# Tuning a minibinder against RlmN

The target was the bacterial dual-specificity RNA methyltransferase RlmN: MKEKCIFGPVQSRRLGMSLGINLTPYKTCSLDCAYCECGKTTDLTIIRKDYIPIEQVQKTLKRYSKSSLFRSKPPSCVTFAGFGEPTLHSGFGSIAQFVKKTFPDQHLVLITNGTLFPTHPELFQEVQPIDIILPSLDAGSEEIFKKIDRPHPSITLASLVDGLIQLRENYHGQIWLEVFIVEGINDSESELYLIRDAISRISPDRVQLNSLDRNPAEDWVNSTSPQRLIAIAEFLGAELLSKNSINIQVDALV

The starting design was a 66-residue minibinder: MRLYNVTVNGVTKILTAKEASEYLKDEFGDILKPAKDTLPFLIEMDDSDDEAILSFIVLTILHHNR

The binder's first strand paired with the target's strand around Q249 to D251. Its first helix lay across target I6, R63, Y64 and L69, and its second ran past target F7 and F83 toward the loop holding R13. All structures and binding effects described here were predicted by computer, not measured in a laboratory.

Each candidate carried one binder mutation and was compared with the working design, the best one up to that point.

## The strand edge and the pocket around F7

The first candidate, V8I, changed a strand valine that only grazed target N247. What it did to predicted binding was leave it about as it was. Isoleucine brushed I248 as well, probably too lightly to matter, and the starting sequence remained the working design.

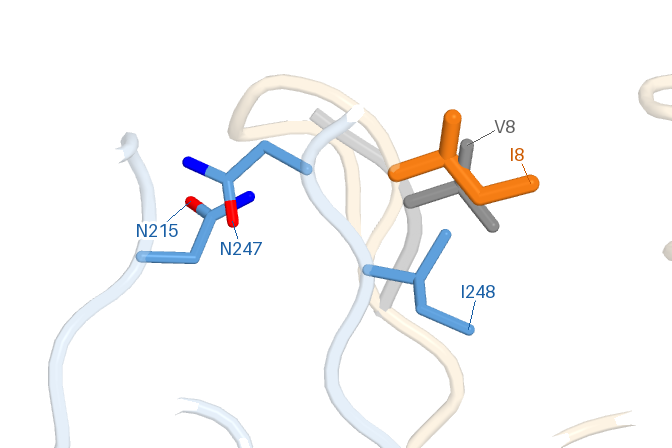
V8I near target N247 and I248, with the old side chain gray, the new one orange and target residues blue. In every panel, a dashed line is a polar contact in that particular model; the description keeps to bonds found in a majority of the models.

L59Q replaced a second-helix leucine that sat against target F7, N22, G82 and F83. The predicted binding outcome, relative to the working design, was a large gain. Glutamine kept the contacts with F7, N22 and F83, and in later models it hydrogen-bonded to the F83 backbone. The pocket offers polar groups among its aromatic rings, so an amide probably suited it better than a purely hydrocarbon side chain. L59Q was carried forward.

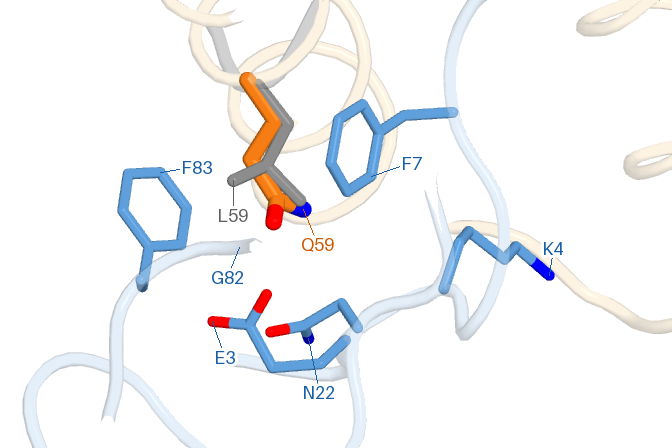
L59Q among target F7, N22, G82 and F83.

One helical turn away, F56L altered a phenylalanine resting on target I6 and F7. For this candidate, computed binding was essentially steady. Leucine held on to F7 and exchanged I6 for K4, which suggests that an aromatic ring was not essential. The working design kept F56.

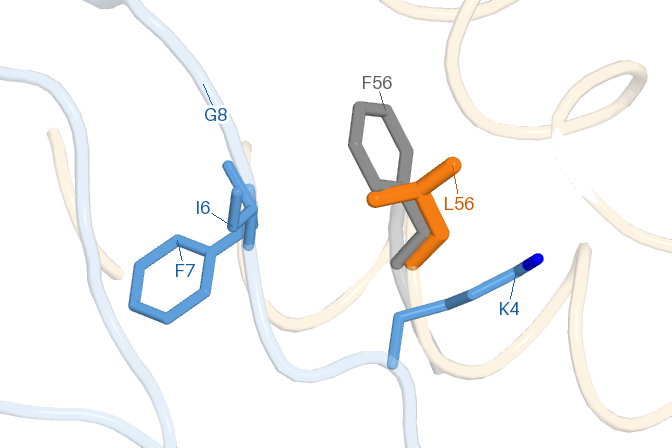
F56L beside target K4, I6 and F7.

## The helical rim and the target's opening residues

F41Y added a hydroxyl to a first-helix ring that lay against target R63, Y64 and S67. What it did in the prediction was weaken binding. Tyrosine touched S67 and L69 but lost R63 and Y64, so the hydroxyl may have shifted the ring out of its seat. F41 stayed.

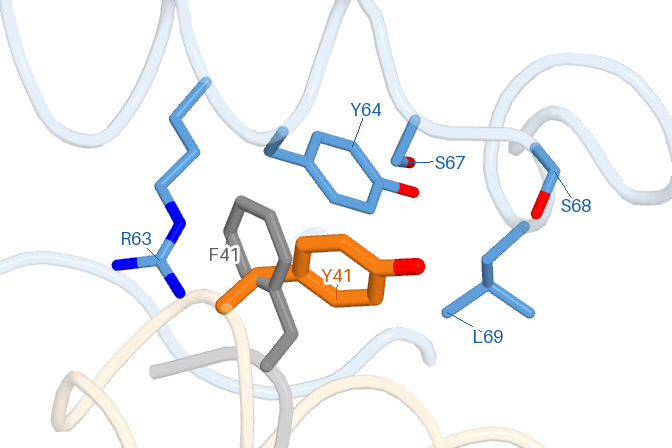
F41Y with target R63, Y64, S67 and L69.

D37G removed the side chain of a binder aspartate that leaned on target L69. Against the working design, the modelled outcome was a wash. Glycine made only faint contact with L69, implying that the aspartate had contributed little there. The mutation was not kept.

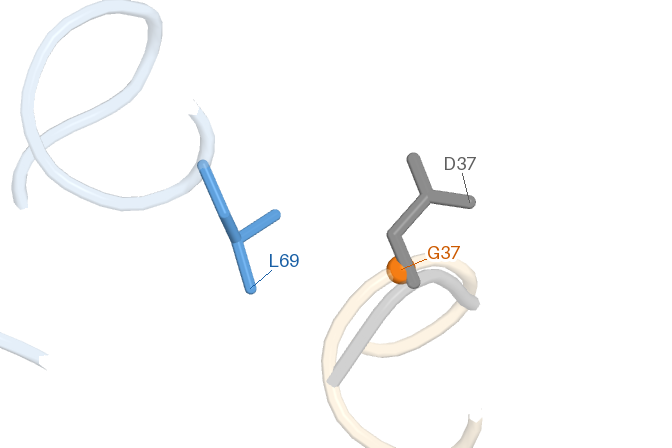
D37G next to target L69.

A52Q lengthened a second-helix alanine in contact with target K2. Predicted binding for this candidate was about level. Glutamine reached K4 as well as K2, but touching flexible lysines probably offered little reward. The working design was unchanged.

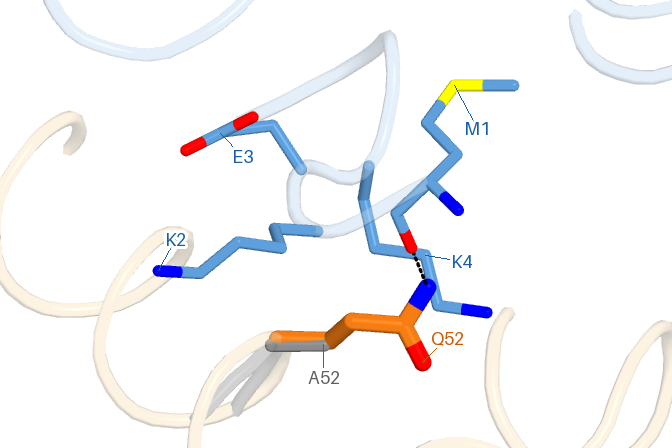
A52Q near target K2 and K4.

F56M returned to the phenylalanine on target I6 and F7. Its computed effect was to weaken binding. Methionine touched K4 and left both hydrophobic partners, while binder T38 lost its hydrogen bond to the target's G8 backbone. The tolerated leucine had also lost that bond and I6, so the likelier explanation was the loss of F7. F56 was retained.

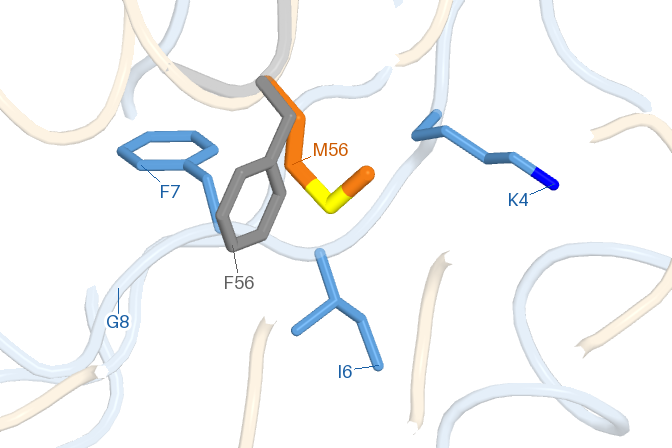
F56M with target K4, I6 and F7.

D37E extended the binder aspartate beside target L69 by one carbon. Compared with the working design, the predicted result was a loss. Glutamate still touched L69, and although binder A35 lost contact with target P9, that had also happened with the harmless glycine. The contacts did not explain the difference, and D37 stayed.

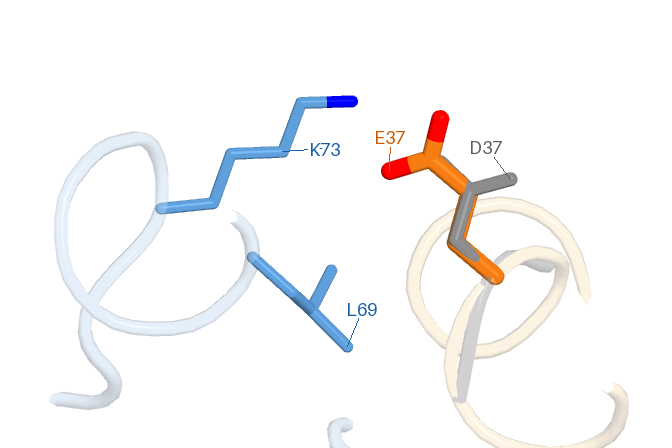
D37E near target L69 and K73.

## The paired strands and the far end of the second helix

T7Y changed a threonine whose backbone hydrogen-bonded to that of target Q249. For T7Y, predicted binding to the target was higher. Tyrosine preserved the strand pairing and laid its side chain against N247 and Q249, while binder N9 gained a hydrogen bond to the N247 backbone. A larger side chain probably covered surface that threonine could not reach. T7Y joined L59Q in the working design.

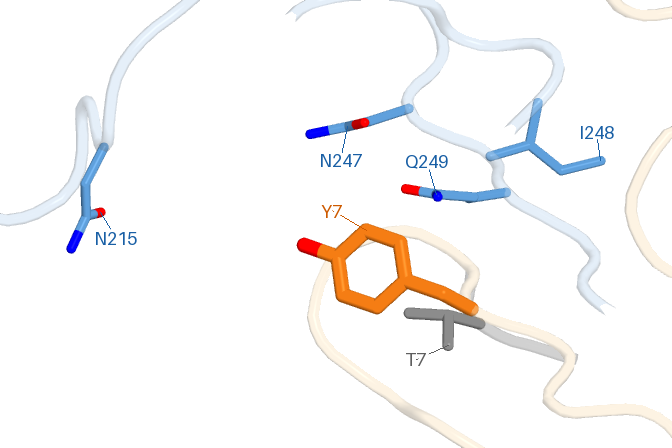
T7Y alongside target N247, I248 and Q249.

L62R put a positive charge in place of a leucine nestled against target E37, C38 and I248. The mutation was predicted to weaken binding. Arginine kept only C38 and formed no salt bridge with the target's E37, so it apparently gave up nonpolar packing without finding a partner for its charge. L62 remained.

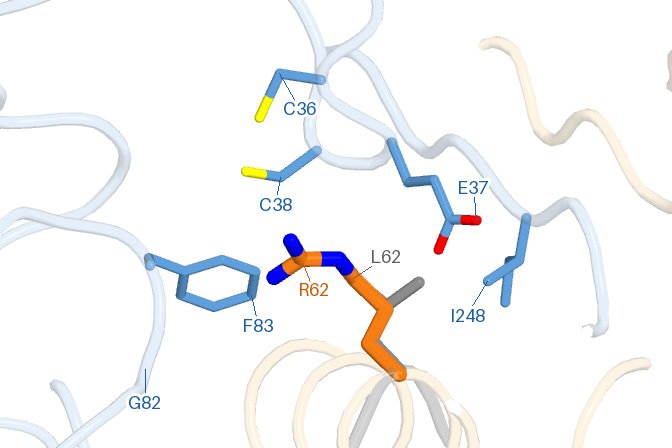
L62R among target E37, C38 and I248.

T60S took a methyl group from a threonine that hydrogen-bonded to the target's G8 backbone and touched G8 and V10. The computed outcome, measured against the working design, was a draw. Serine lost the packing but kept the hydrogen bond, suggesting that the hydroxyl mattered more than the methyl. The working design kept T60.

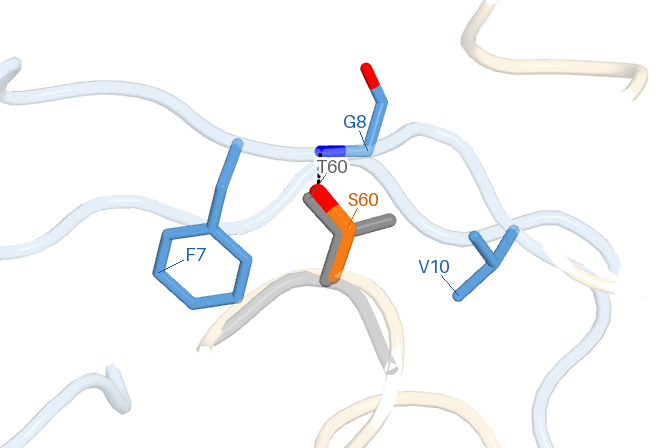
T60S beside target F7, G8 and V10.

Y7I replaced the newly adopted tyrosine, which lay on target N247 and Q249. Modelled binding held roughly steady. Isoleucine lost N247 but kept both the backbone pairing and the side-chain contact with Q249, so the ring itself seemed dispensable. The mutation was not adopted.

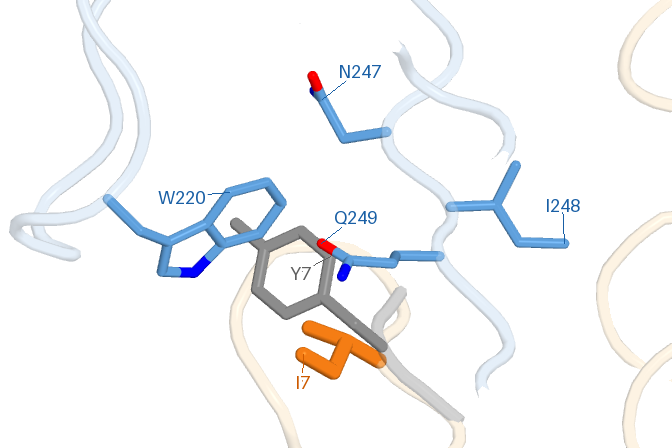
Y7I with target N247, I248 and Q249.

Y7R placed a long, charged side chain at the same spot over target N247 and Q249. This was predicted to leave binding much as it was. Arginine maintained the backbone bond to Q249 and reached toward target N215 instead. With tyrosine, isoleucine and arginine about level, the position appeared to reward a side chain larger than threonine without demanding one chemistry. Y7 stayed.

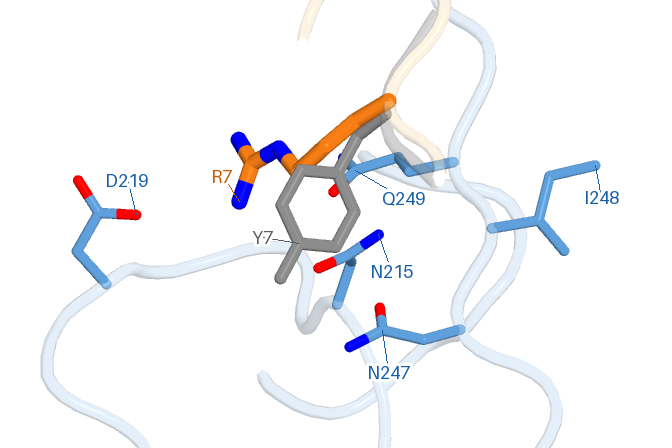
Y7R near target N215, N247 and Q249.

## Around the target's N-terminus

S55A removed the hydroxyl of a second-helix serine that hydrogen-bonded to target E3. Relative to the working design, the predicted outcome was a large loss. Alanine touched target F83, the bond to E3 disappeared, and binder Q59 traded its hydrogen bond with the F83 backbone for one with N22. The serine may therefore have both anchored E3 and helped position Q59. S55 was kept.

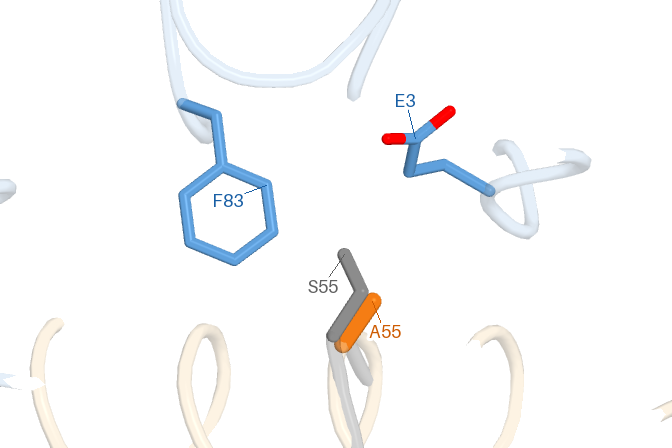
S55A with target E3 and F83.

D49Q neutralized a loop aspartate that had only slight contact with target K2. For this candidate, computed binding was much lower. Glutamine made no lasting contact with the target, but so small a change in contacts hardly explained so large a drop. D49 had formed a salt bridge with K2 in some other candidates, so lost attraction to this lysine-rich segment was one possibility. The aspartate stayed.

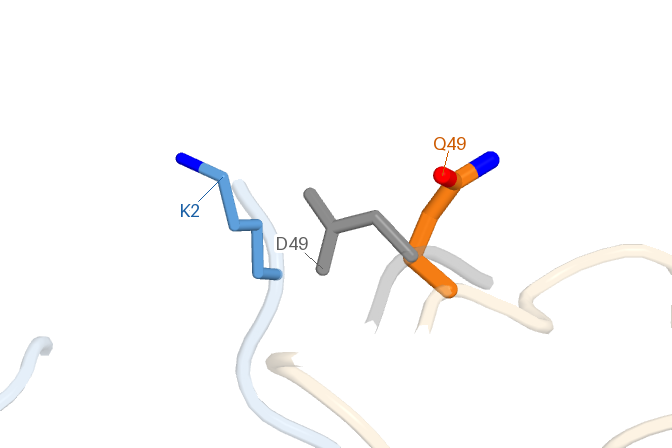
D49Q near target K2.

L42Q introduced an amide in place of a first-helix leucine lying against target K4 and I6. What it did to predicted binding was weaken it greatly. Glutamine kept those neighbors and added hydrogen bonds to the backbone of C5 and I6, but binder M45 lost target T60 and R63, and binder S48 lost its bond to K4. The new bonds probably could not repay the cost of burying a polar group and disturbing the nearby packing. Unlike position 59, this one seemed to need hydrophobic character, and L42 was retained.

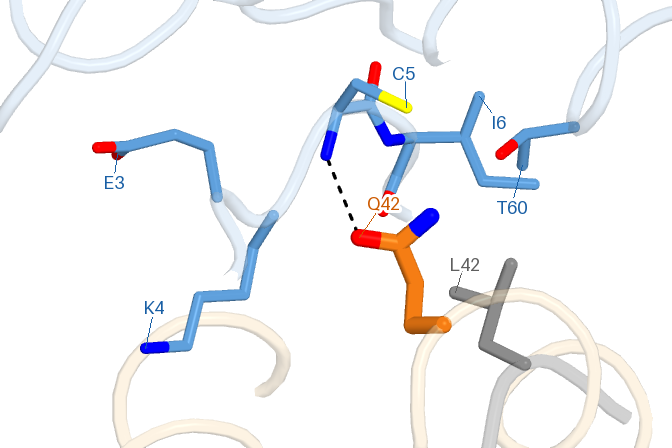
L42Q beside target K4, C5, I6 and T60.

## What the target wants from a binder

The best design carried T7Y and L59Q. It was predicted to bind far better than the starting design, and its interface was modelled with confidence.

Its sequence was: MRLYNVYVNGVTKILTAKEASEYLKDEFGDILKPAKDTLPFLIEMDDSDDEAILSFIVQTILHHNR

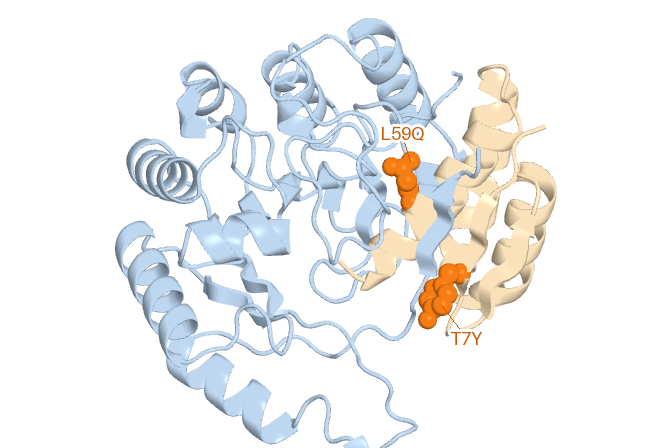
The final complex, with the target pale blue, the binder pale orange and the mutated side chains Y7 and Q59 as orange spheres.

The predictions favored polar groups at particular sites on the binder's second helix: glutamine at 59 in the pocket formed by target F7, N22 and F83, and serine at 55 facing target E3. Threonine and serine both served at 60, each offering a hydroxyl to the target's G8 backbone. In the preceding loop, aspartate at 49 was strongly preferred to glutamine.

Around these, the predictions favored nonpolar packing: binder F41 on target R63 and Y64, L42 on I6, phenylalanine or leucine at 56 on F7, and L62 on C38 and I248. Along the target's Q249 strand, they favored a roomy side chain at binder position 7, with the backbone pairing intact. Binder H63 through R66 also made extensive contacts, though no mutation tested them.

The changes to avoid, by these predictions, were added polarity or charge at binder 41, 42 and 62, methionine at 56, glutamate at 37, and loss of the S55 hydroxyl or D49 carboxylate. Extra reach at 8 and 52 brought no predicted benefit, and new hydrogen bonds were no guarantee of a gain when the surrounding packing suffered.